# Side-chain substitutions in a minibinder against a Lachnospiraceae DUF4309 protein

The target is a DUF4309 domain-containing protein from Lachnospiraceae, possibly just one domain of it: MCLAYQSGGKTTYKILNTSSAEDVNKIFKDTMGYEPPYKPGTSVTEIQLTENATYVRVYDKVNSRMQGGWVMKAEDIVGLTPQEIQNKFALPNTPKYICDVNLEAVTRLRTGEVNPLFGFDGGGQQYDLIINGKNVGTFTNERIIGQ

The starting binder has 89 residues: NAYELLKNTDPEKLTAEQFKEIFRAANEYFAEKAEKAGKPLEEGGGLTPEEQELRSQSSFLLERGTLEKMQKVAKEKKPEIEAVLKQIQ

Folding the sequences together gives this model.
Amino acid sequence: MCLAYQSGGKTTYKILNTSSAEDVNKIFKDTMGYEPPYKPGTSVTEIQLTENATYVRVYDKVNSRMQGGWVMKAEDIVGLTPQEIQNKFALPNTPKYICDVNLEAVTRLRTGEVNPLFGFDGGGQQYDLIINGKNVGTFTNERIIGQ
Amino acid sequence: NAYELLKNTDPEKLTAEQFKEIFRAANEYFAEKAEKAGKPLEEGGGLTPEEQELRSQSSFLLERGTLEKMQKVAKEKKPEIEAVLKQIQ
């Protein structure tokens, strides 16, 4: 069953599916050899955009690349230092740069609460593009965090 | 140092943090090589295809890699990783 979901009084994406974090984490471990990215005991929601949308990605270019499968909303990191972003999203490397990630309508994402990993609190709302199984999105407008 | 750590220790006995030290050191080498070449890492950095592949794996492992995945990659690519790490001695 697909459910339409509204934000701010208009529909911006459809909900395609809801899974446990445990089930999604098992998929990541089994297919990619990843530590569990989503907080156990919470839900992970698969969504499909109904209009074009812009997310952001943070990275350091050395240990984390500009193009990657993990993104967040700009409003969720406004005013945060690189270290505060690192803590909220449990990033193994302190980010230095931020870019825009432009996604077309019909793009699928998964979203859920970040697992507390690597000594960080987590709890940020992360979005993964990895569900698409291929490169998606246009990564542009790189700038230094806090400029 | 990361070269001596990988050279002298069975990958099955390294900790996740020791692997991260090794992979970060490799990535620092790639960043330095790209800087010397005057080419952004995002555009290949003047890296060989083999170096680009290793950097790609290293970056993914640093983001979320399990210990088991790090061990597997280190076993499969030990000579390549050692060659990179030796360049920064």

The site is mostly loops. One target stretch, Lys61 to Gln67, faces binder helices 2 and 3. Another, Met32 to Glu35, meets the end of helix 3, the following loop and helix 4. Target Arg57, Trp70, Pro92, Asn93 and Gln126 complete the surface.

All structures and binding effects here are computed, not measured. Each mutant is compared with the parent, meaning the best design up to that point. Residues belong to the binder unless marked as the target's.

## Arg24→Lys and Leu41→Pro

Arg24, in helix 2, hydrogen-bonds to target Asn93 and the backbone of target Pro92, while loop residue Leu41 only grazes target Lys61. Given both substitutions, the binder is predicted to bind worse, so the parent stays.

Lys24 rests against target Val62 without those hydrogen bonds, Pro41 makes no lasting contact, and Asn27 loses its bond to target Asn63. Either the lost polar contacts or proline's constraint on the loop could be responsible.

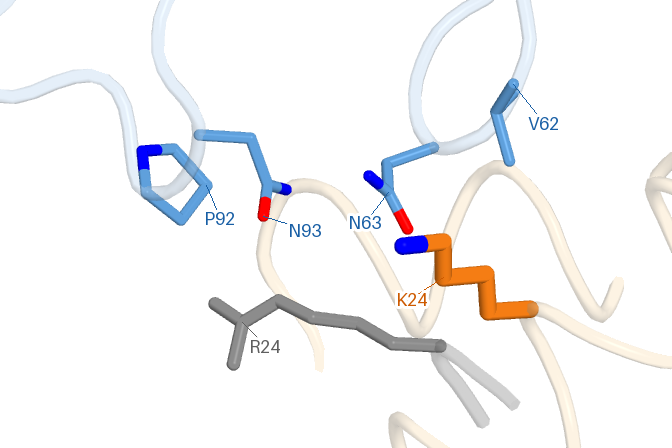
Arg24→Lys near target Val62, Asn63, Pro92 and Asn93, with the old side chain gray, the new one orange and target residues blue. Here and below, any dashes link polar atoms that lie close in one sampled model; the discussion ignores those that don't recur across predictions.

## Arg55→Tyr

Arg55, in helix 3, hydrogen-bonds to the backbone of target Lys61 and lies against target Arg65. The complex bearing Tyr55 is predicted to be tighter, and this mutant becomes the parent.

Tyrosine keeps both interactions. Elsewhere, Arg64 gains contact with target Trp70, and Arg24 replaces Asn27 in bonding to target Asn63. A neutral ring probably suits this positively charged patch better than another cation does.

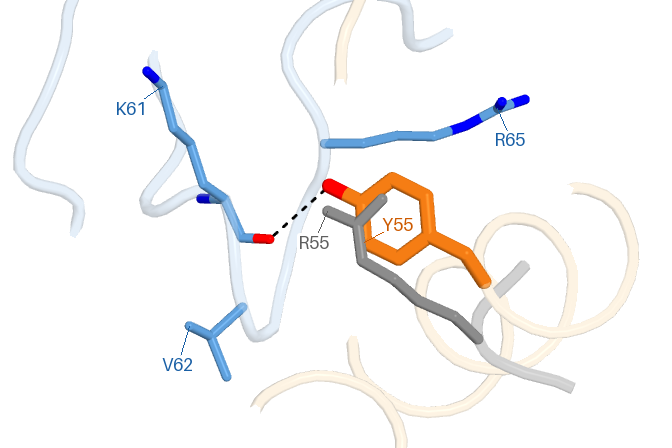
Arg55→Tyr with target Lys61, Val62 and Arg65.

## Phe60→Ser

Phe60, in helix 3, sits against target Met32 and Tyr34. Bottom line on serine here: greatly improved predicted binding, and the substitution is carried forward.

Ser60 only brushes target Tyr34, so new contacts don't explain the gain. The phenyl ring may be too bulky to let the neighboring parts of the binder settle well.

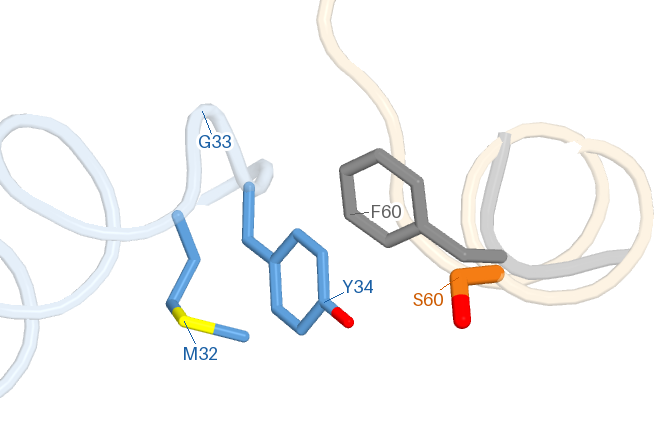
Phe60→Ser with target Met32, Gly33 and Tyr34.

## Ser60→Ala

Alanine removes the hydroxyl from Ser60, which is in marginal contact with target Tyr34. Taken on its own, the substitution appears binding-neutral in the model, and Ser60 stays.

Ala60 makes the same glancing contact. This suggests that serine's advantage comes from shedding the ring, with little owed to its hydroxyl.

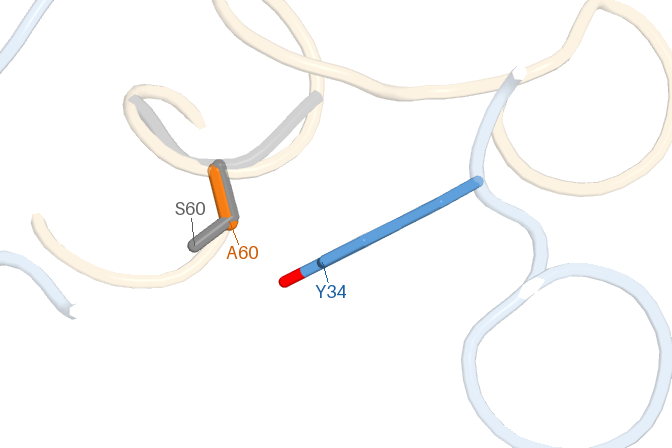
Ser60→Ala beside target Tyr34.

## Ser59→Trp

Ser59, in helix 3, lies against target Arg65. With tryptophan here, the binder is expected to bind worse, so the parent keeps serine.

Trp59 spreads across the target loop from Lys61 to Arg65. However, Asn27 loses its packing and hydrogen bond with target Val62, and Glu42 leaves target Met66. The indole seems to make its contacts at the expense of existing ones.

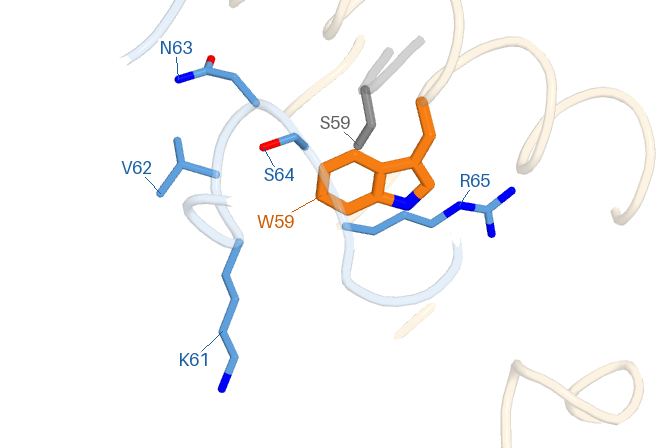
Ser59→Trp with the target loop from Lys61 to Arg65.

## Tyr55→Met

Tyr55 bonds to the backbone of target Lys61 and leans on target Arg65. The complex bearing Met55 is predicted to be much looser, and tyrosine stays.

Methionine still touches target Arg65 but has no side-chain donor for the backbone bond. Ser56 and Ser59 also lose interactions with that arginine. Hydrophobic contact alone is apparently a poor replacement for a rigid ring with a hydrogen-bonding tip.

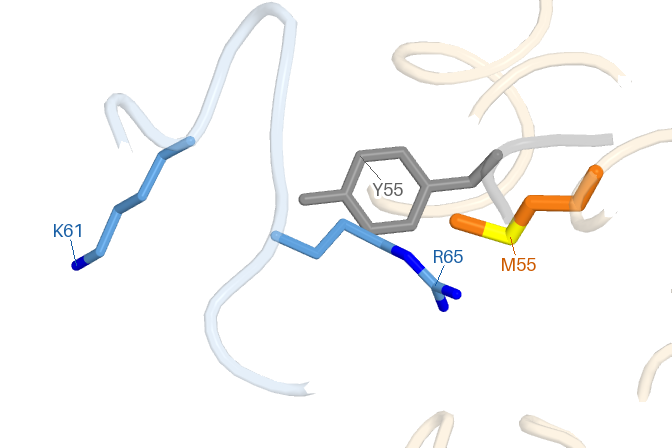
Tyr55→Met with target Lys61 and Arg65.

## Tyr55→Trp and Ser56→Gln

Tyr55 engages target Lys61 and Arg65, and its helix neighbor Ser56 hydrogen-bonds to the same arginine. Bottom line on the pair: much poorer computed binding. Neither substitution is kept.

Both new side chains touch target Arg65, but the hydrogen bond from position 56 is gone, and Trp55 bonds to the target backbone at Val62 instead of Lys61. The indole may place its donor less favorably, although its effect can't be separated from glutamine's.

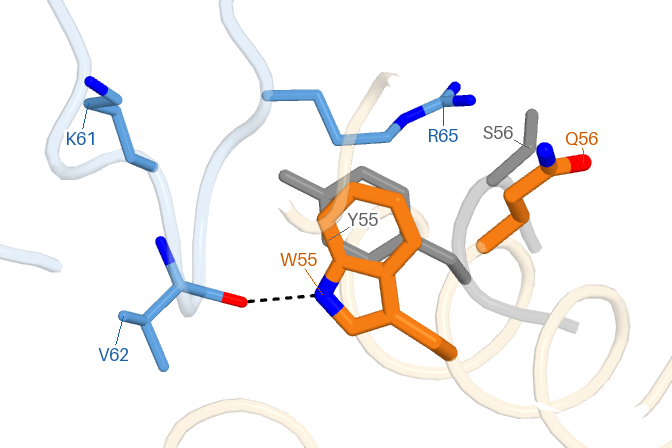
Tyr55→Trp and Ser56→Gln with target Lys61, Val62 and Arg65.

## Ser60→Val

Valine puts a branched, nonpolar group where Ser60 skims target Tyr34. By itself, it appears to leave predicted binding unchanged, so Ser60 remains.

Val60 makes fuller contact with target Tyr34 for no evident benefit. Serine, alanine and valine all fare alike, which suggests that modest size matters more than polarity here.

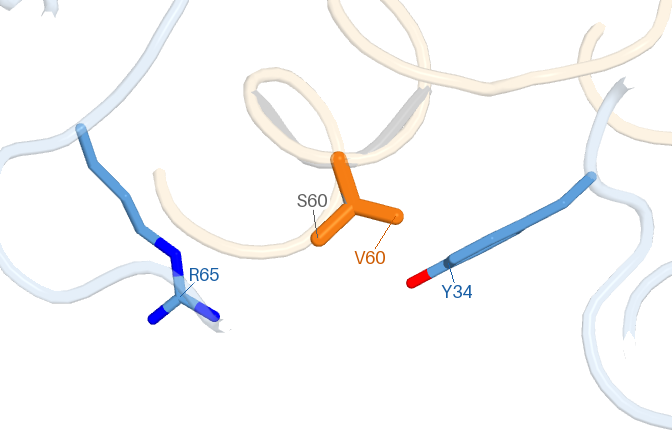
Ser60→Val with target Tyr34 and Arg65.

## Ala37→Glu, Glu42→Gly and Ser60→Arg

Ala37, in helix 2, has no stable target contact. Loop residue Glu42 touches target Met66 and sits near the like charge of target Glu142, while Ser60 grazes target Tyr34. Given all three substitutions, the binder is predicted to bind worse, and none is retained.

Glu37 stays off the target, Gly42 scarcely reaches target Met66 and Gln67, and Arg60 lies on target Tyr34. Binder Glu35 gains a salt bridge to target Lys61, but evidently that isn't enough. Renewed bulk at 60 and a floppier loop at 42 are both plausible causes.

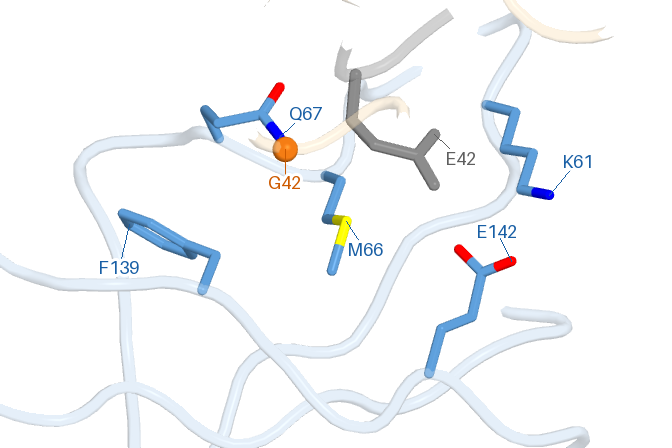
Glu42→Gly with target Lys61, Met66, Gln67, Phe139 and Glu142.

## Glu42→Ser and Glu63→Val

Glu42 rests on target Met66, and Glu63, in helix 3, forms a salt bridge with target Arg57. The complex bearing both substitutions is predicted to be far looser, so the parent stands.

The model cannot place this mutant reliably, so its contacts are unknown. Valine can't form the salt bridge, which makes position 63 the natural suspect, but Ser42 may contribute too.

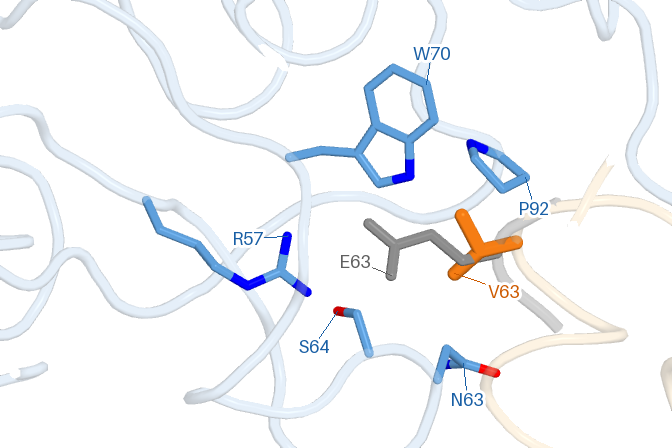
Glu63→Val, with the mutant laid onto the parent's pose, near target Arg57, Asn63, Ser64, Trp70 and Pro92.

## Arg24→Gln and Thr66→Gln

In this parent, Arg24 hydrogen-bonds to target Asn63. Loop residue Thr66 nestles against target Gly33, Tyr34 and Glu35, bonding to the glycine's backbone through both its own backbone and its hydroxyl. Bottom line: much poorer predicted binding, and the pair is dropped.

Gln24 touches target Asn63 and bonds to target Asn93. Gln66 keeps only the contact with target Tyr34, while Lys69 leaves target Gly33 and Tyr55 leaves target Arg65. Losing threonine's close fit to the target backbone is a likely cause, though it isn't tested alone.

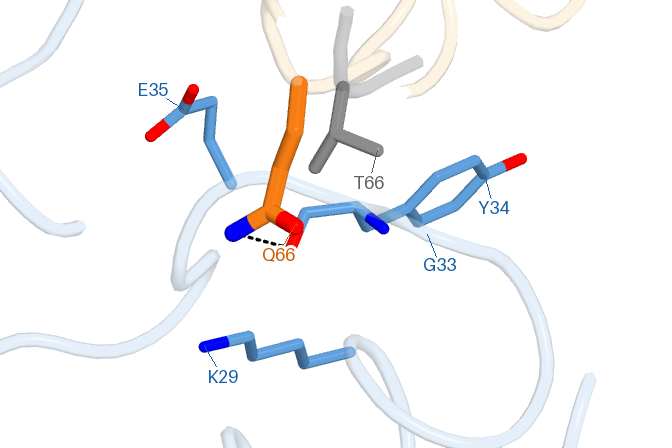
Thr66→Gln with target Lys29, Gly33, Tyr34 and Glu35.

## Ala31→Val and Ser56→Lys

Ala31, in helix 2, hardly reaches target Val62, and Ser56 hydrogen-bonds to target Arg65. Taken together, the substitutions appear to favor binding in the model, and this mutant becomes the parent.

Val31 fits against target Lys61 and Val62, and Tyr55 gains packing with that lysine. Lys56 lies along target Arg65 despite their like charges. Better nonpolar packing may outweigh the lost hydrogen bond, but neither substitution can be credited separately.

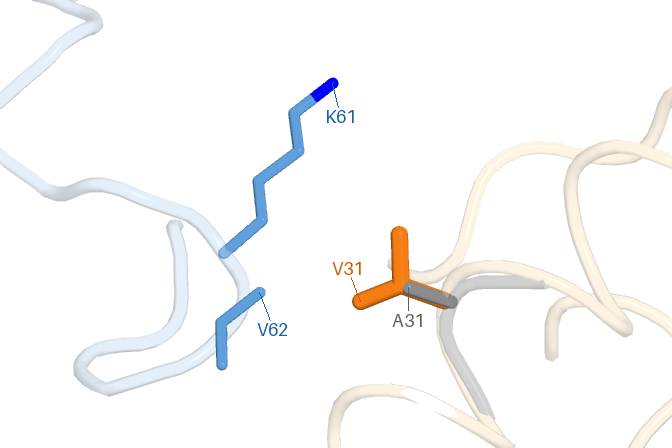
Ala31→Val with target Lys61 and Val62.

## Glu28→Arg

This substitution reverses the charge of Glu28, a helix 2 residue touching target Val62. With it, the binder is expected to bind no differently, so Glu28 stays.

Arg28 touches the same valine. That contact probably uses the aliphatic part of either side chain, leaving the charged tip with little influence.

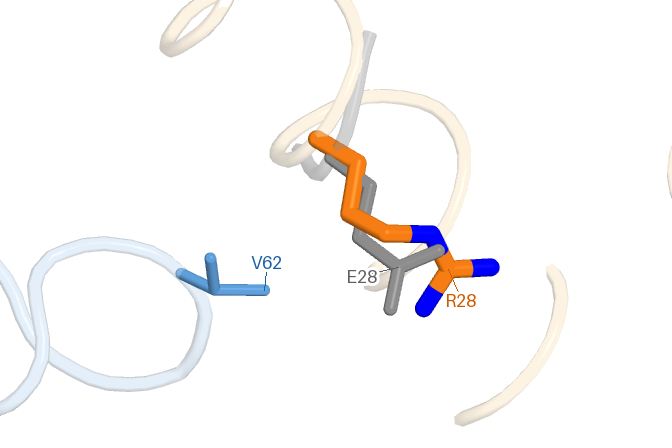
Glu28→Arg beside target Val62.

## Phe19→Val, Arg24→Gln and Ser58→Gly

Phe19 in helix 2 and Ser58 in helix 3 have no persistent target contacts, while Arg24 bonds to target Asn63. The complex bearing all three substitutions is predicted to be tighter, and they are carried forward.

Gln24 keeps that bond and adds contact with target Val62, while Val19 and Gly58 stay off the target. Lys56 and Ser59 gain hydrogen bonds to target Arg65, though Val31 and Thr66 each lose some packing. Helix 3 may be seating differently, but the cause isn't isolated. Since Gln24 is tolerated here, suspicion for the earlier paired loss falls further on Thr66→Gln.

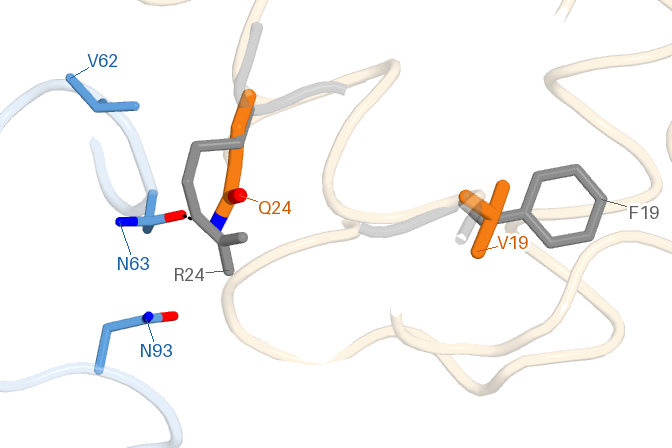
Arg24→Gln and Phe19→Val, shown with target Val62, Asn63 and Asn93.

## Ser59→Gln

Ser59 now touches target Ser64 and Arg65 and hydrogen-bonds to the latter. Bottom line on glutamine: poorer modelled binding, so serine stays.

Gln59 touches the same residues and bonds to the arginine's backbone. But Lys56 and Ser60 lose their bonds to target Arg65, and Tyr55 loses its packing with target Lys61. As with tryptophan, a larger side chain seems to disturb the surrounding contacts.

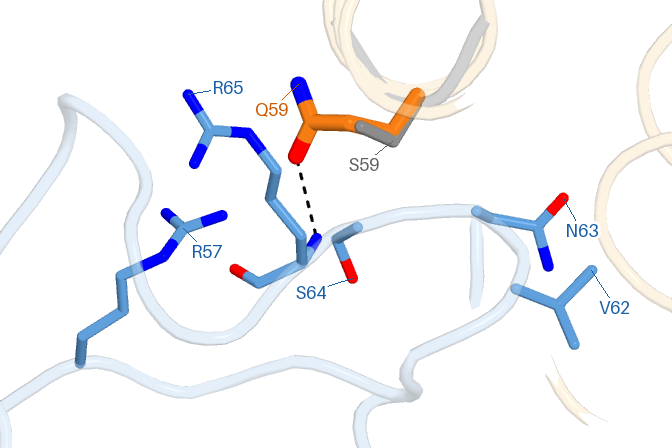
Ser59→Gln with target Arg57, Val62, Asn63, Ser64 and Arg65.

## Lys69→Glu

Lys69, in helix 4, lies against target Met32 and Gly33. Taken on its own, this charge reversal is predicted to be binding-neutral, and Lys69 stays.

Glu69 keeps both contacts, although Glu63 loses a backbone hydrogen bond with target Asn63. Position 69 touches uncharged residues, which may explain why either charge serves.

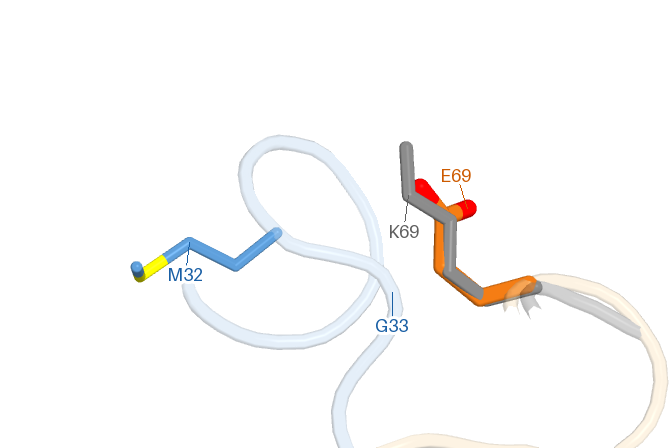
Lys69→Glu with target Met32 and Gly33.

## The resulting design and what the target wants

The best design carries Phe19→Val, Arg24→Gln, Ala31→Val, Arg55→Tyr, Ser56→Lys, Ser58→Gly and Phe60→Ser. It is predicted to bind far better than the start, and its interface is modelled with confidence.

Its sequence: NAYELLKNTDPEKLTAEQVKEIFQAANEYFVEKAEKAGKPLEEGGGLTPEEQELYKQGSSLLERGTLEKMQKVAKEKKPEIEAVLKQIQ

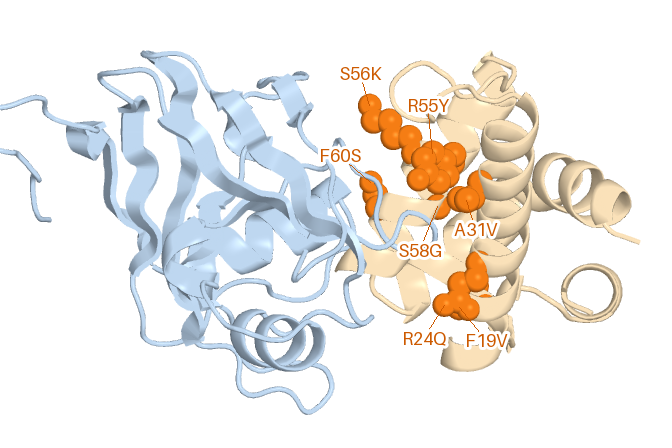
The whole final complex, with the target pale blue, the binder pale orange and side chains that differ from the start as orange spheres.

The predictions favor a binder that hydrogen-bonds to the exposed backbone of the target's loops without crowding them. Along target Lys61 to Arg65, that means tyrosine at 55, offering both a neutral ring and a donor, and a small serine at 59. Asn27 also bonds to this backbone, though it is never varied. Gln24, Val31 and Lys56 add contacts here and are favored as parts of combinations.

Near target Tyr34, the predictions favor a compact residue at 60, whether serine, alanine or valine. They also support keeping Thr66 against target Gly33 and an acidic Glu63 opposite target Arg57, although that evidence comes from double mutants. Arg64, also never varied, contacts target Tyr34, Glu35, Trp70 and Gln126.

The predictions argue against bulky side chains at 59 or 60 and against giving up the hydrogen bond at 55, while reversing the charge at 28 or 69 makes little difference. Extra contact from a larger side chain is no guarantee of better predicted binding, particularly when neighboring hydrogen bonds are lost.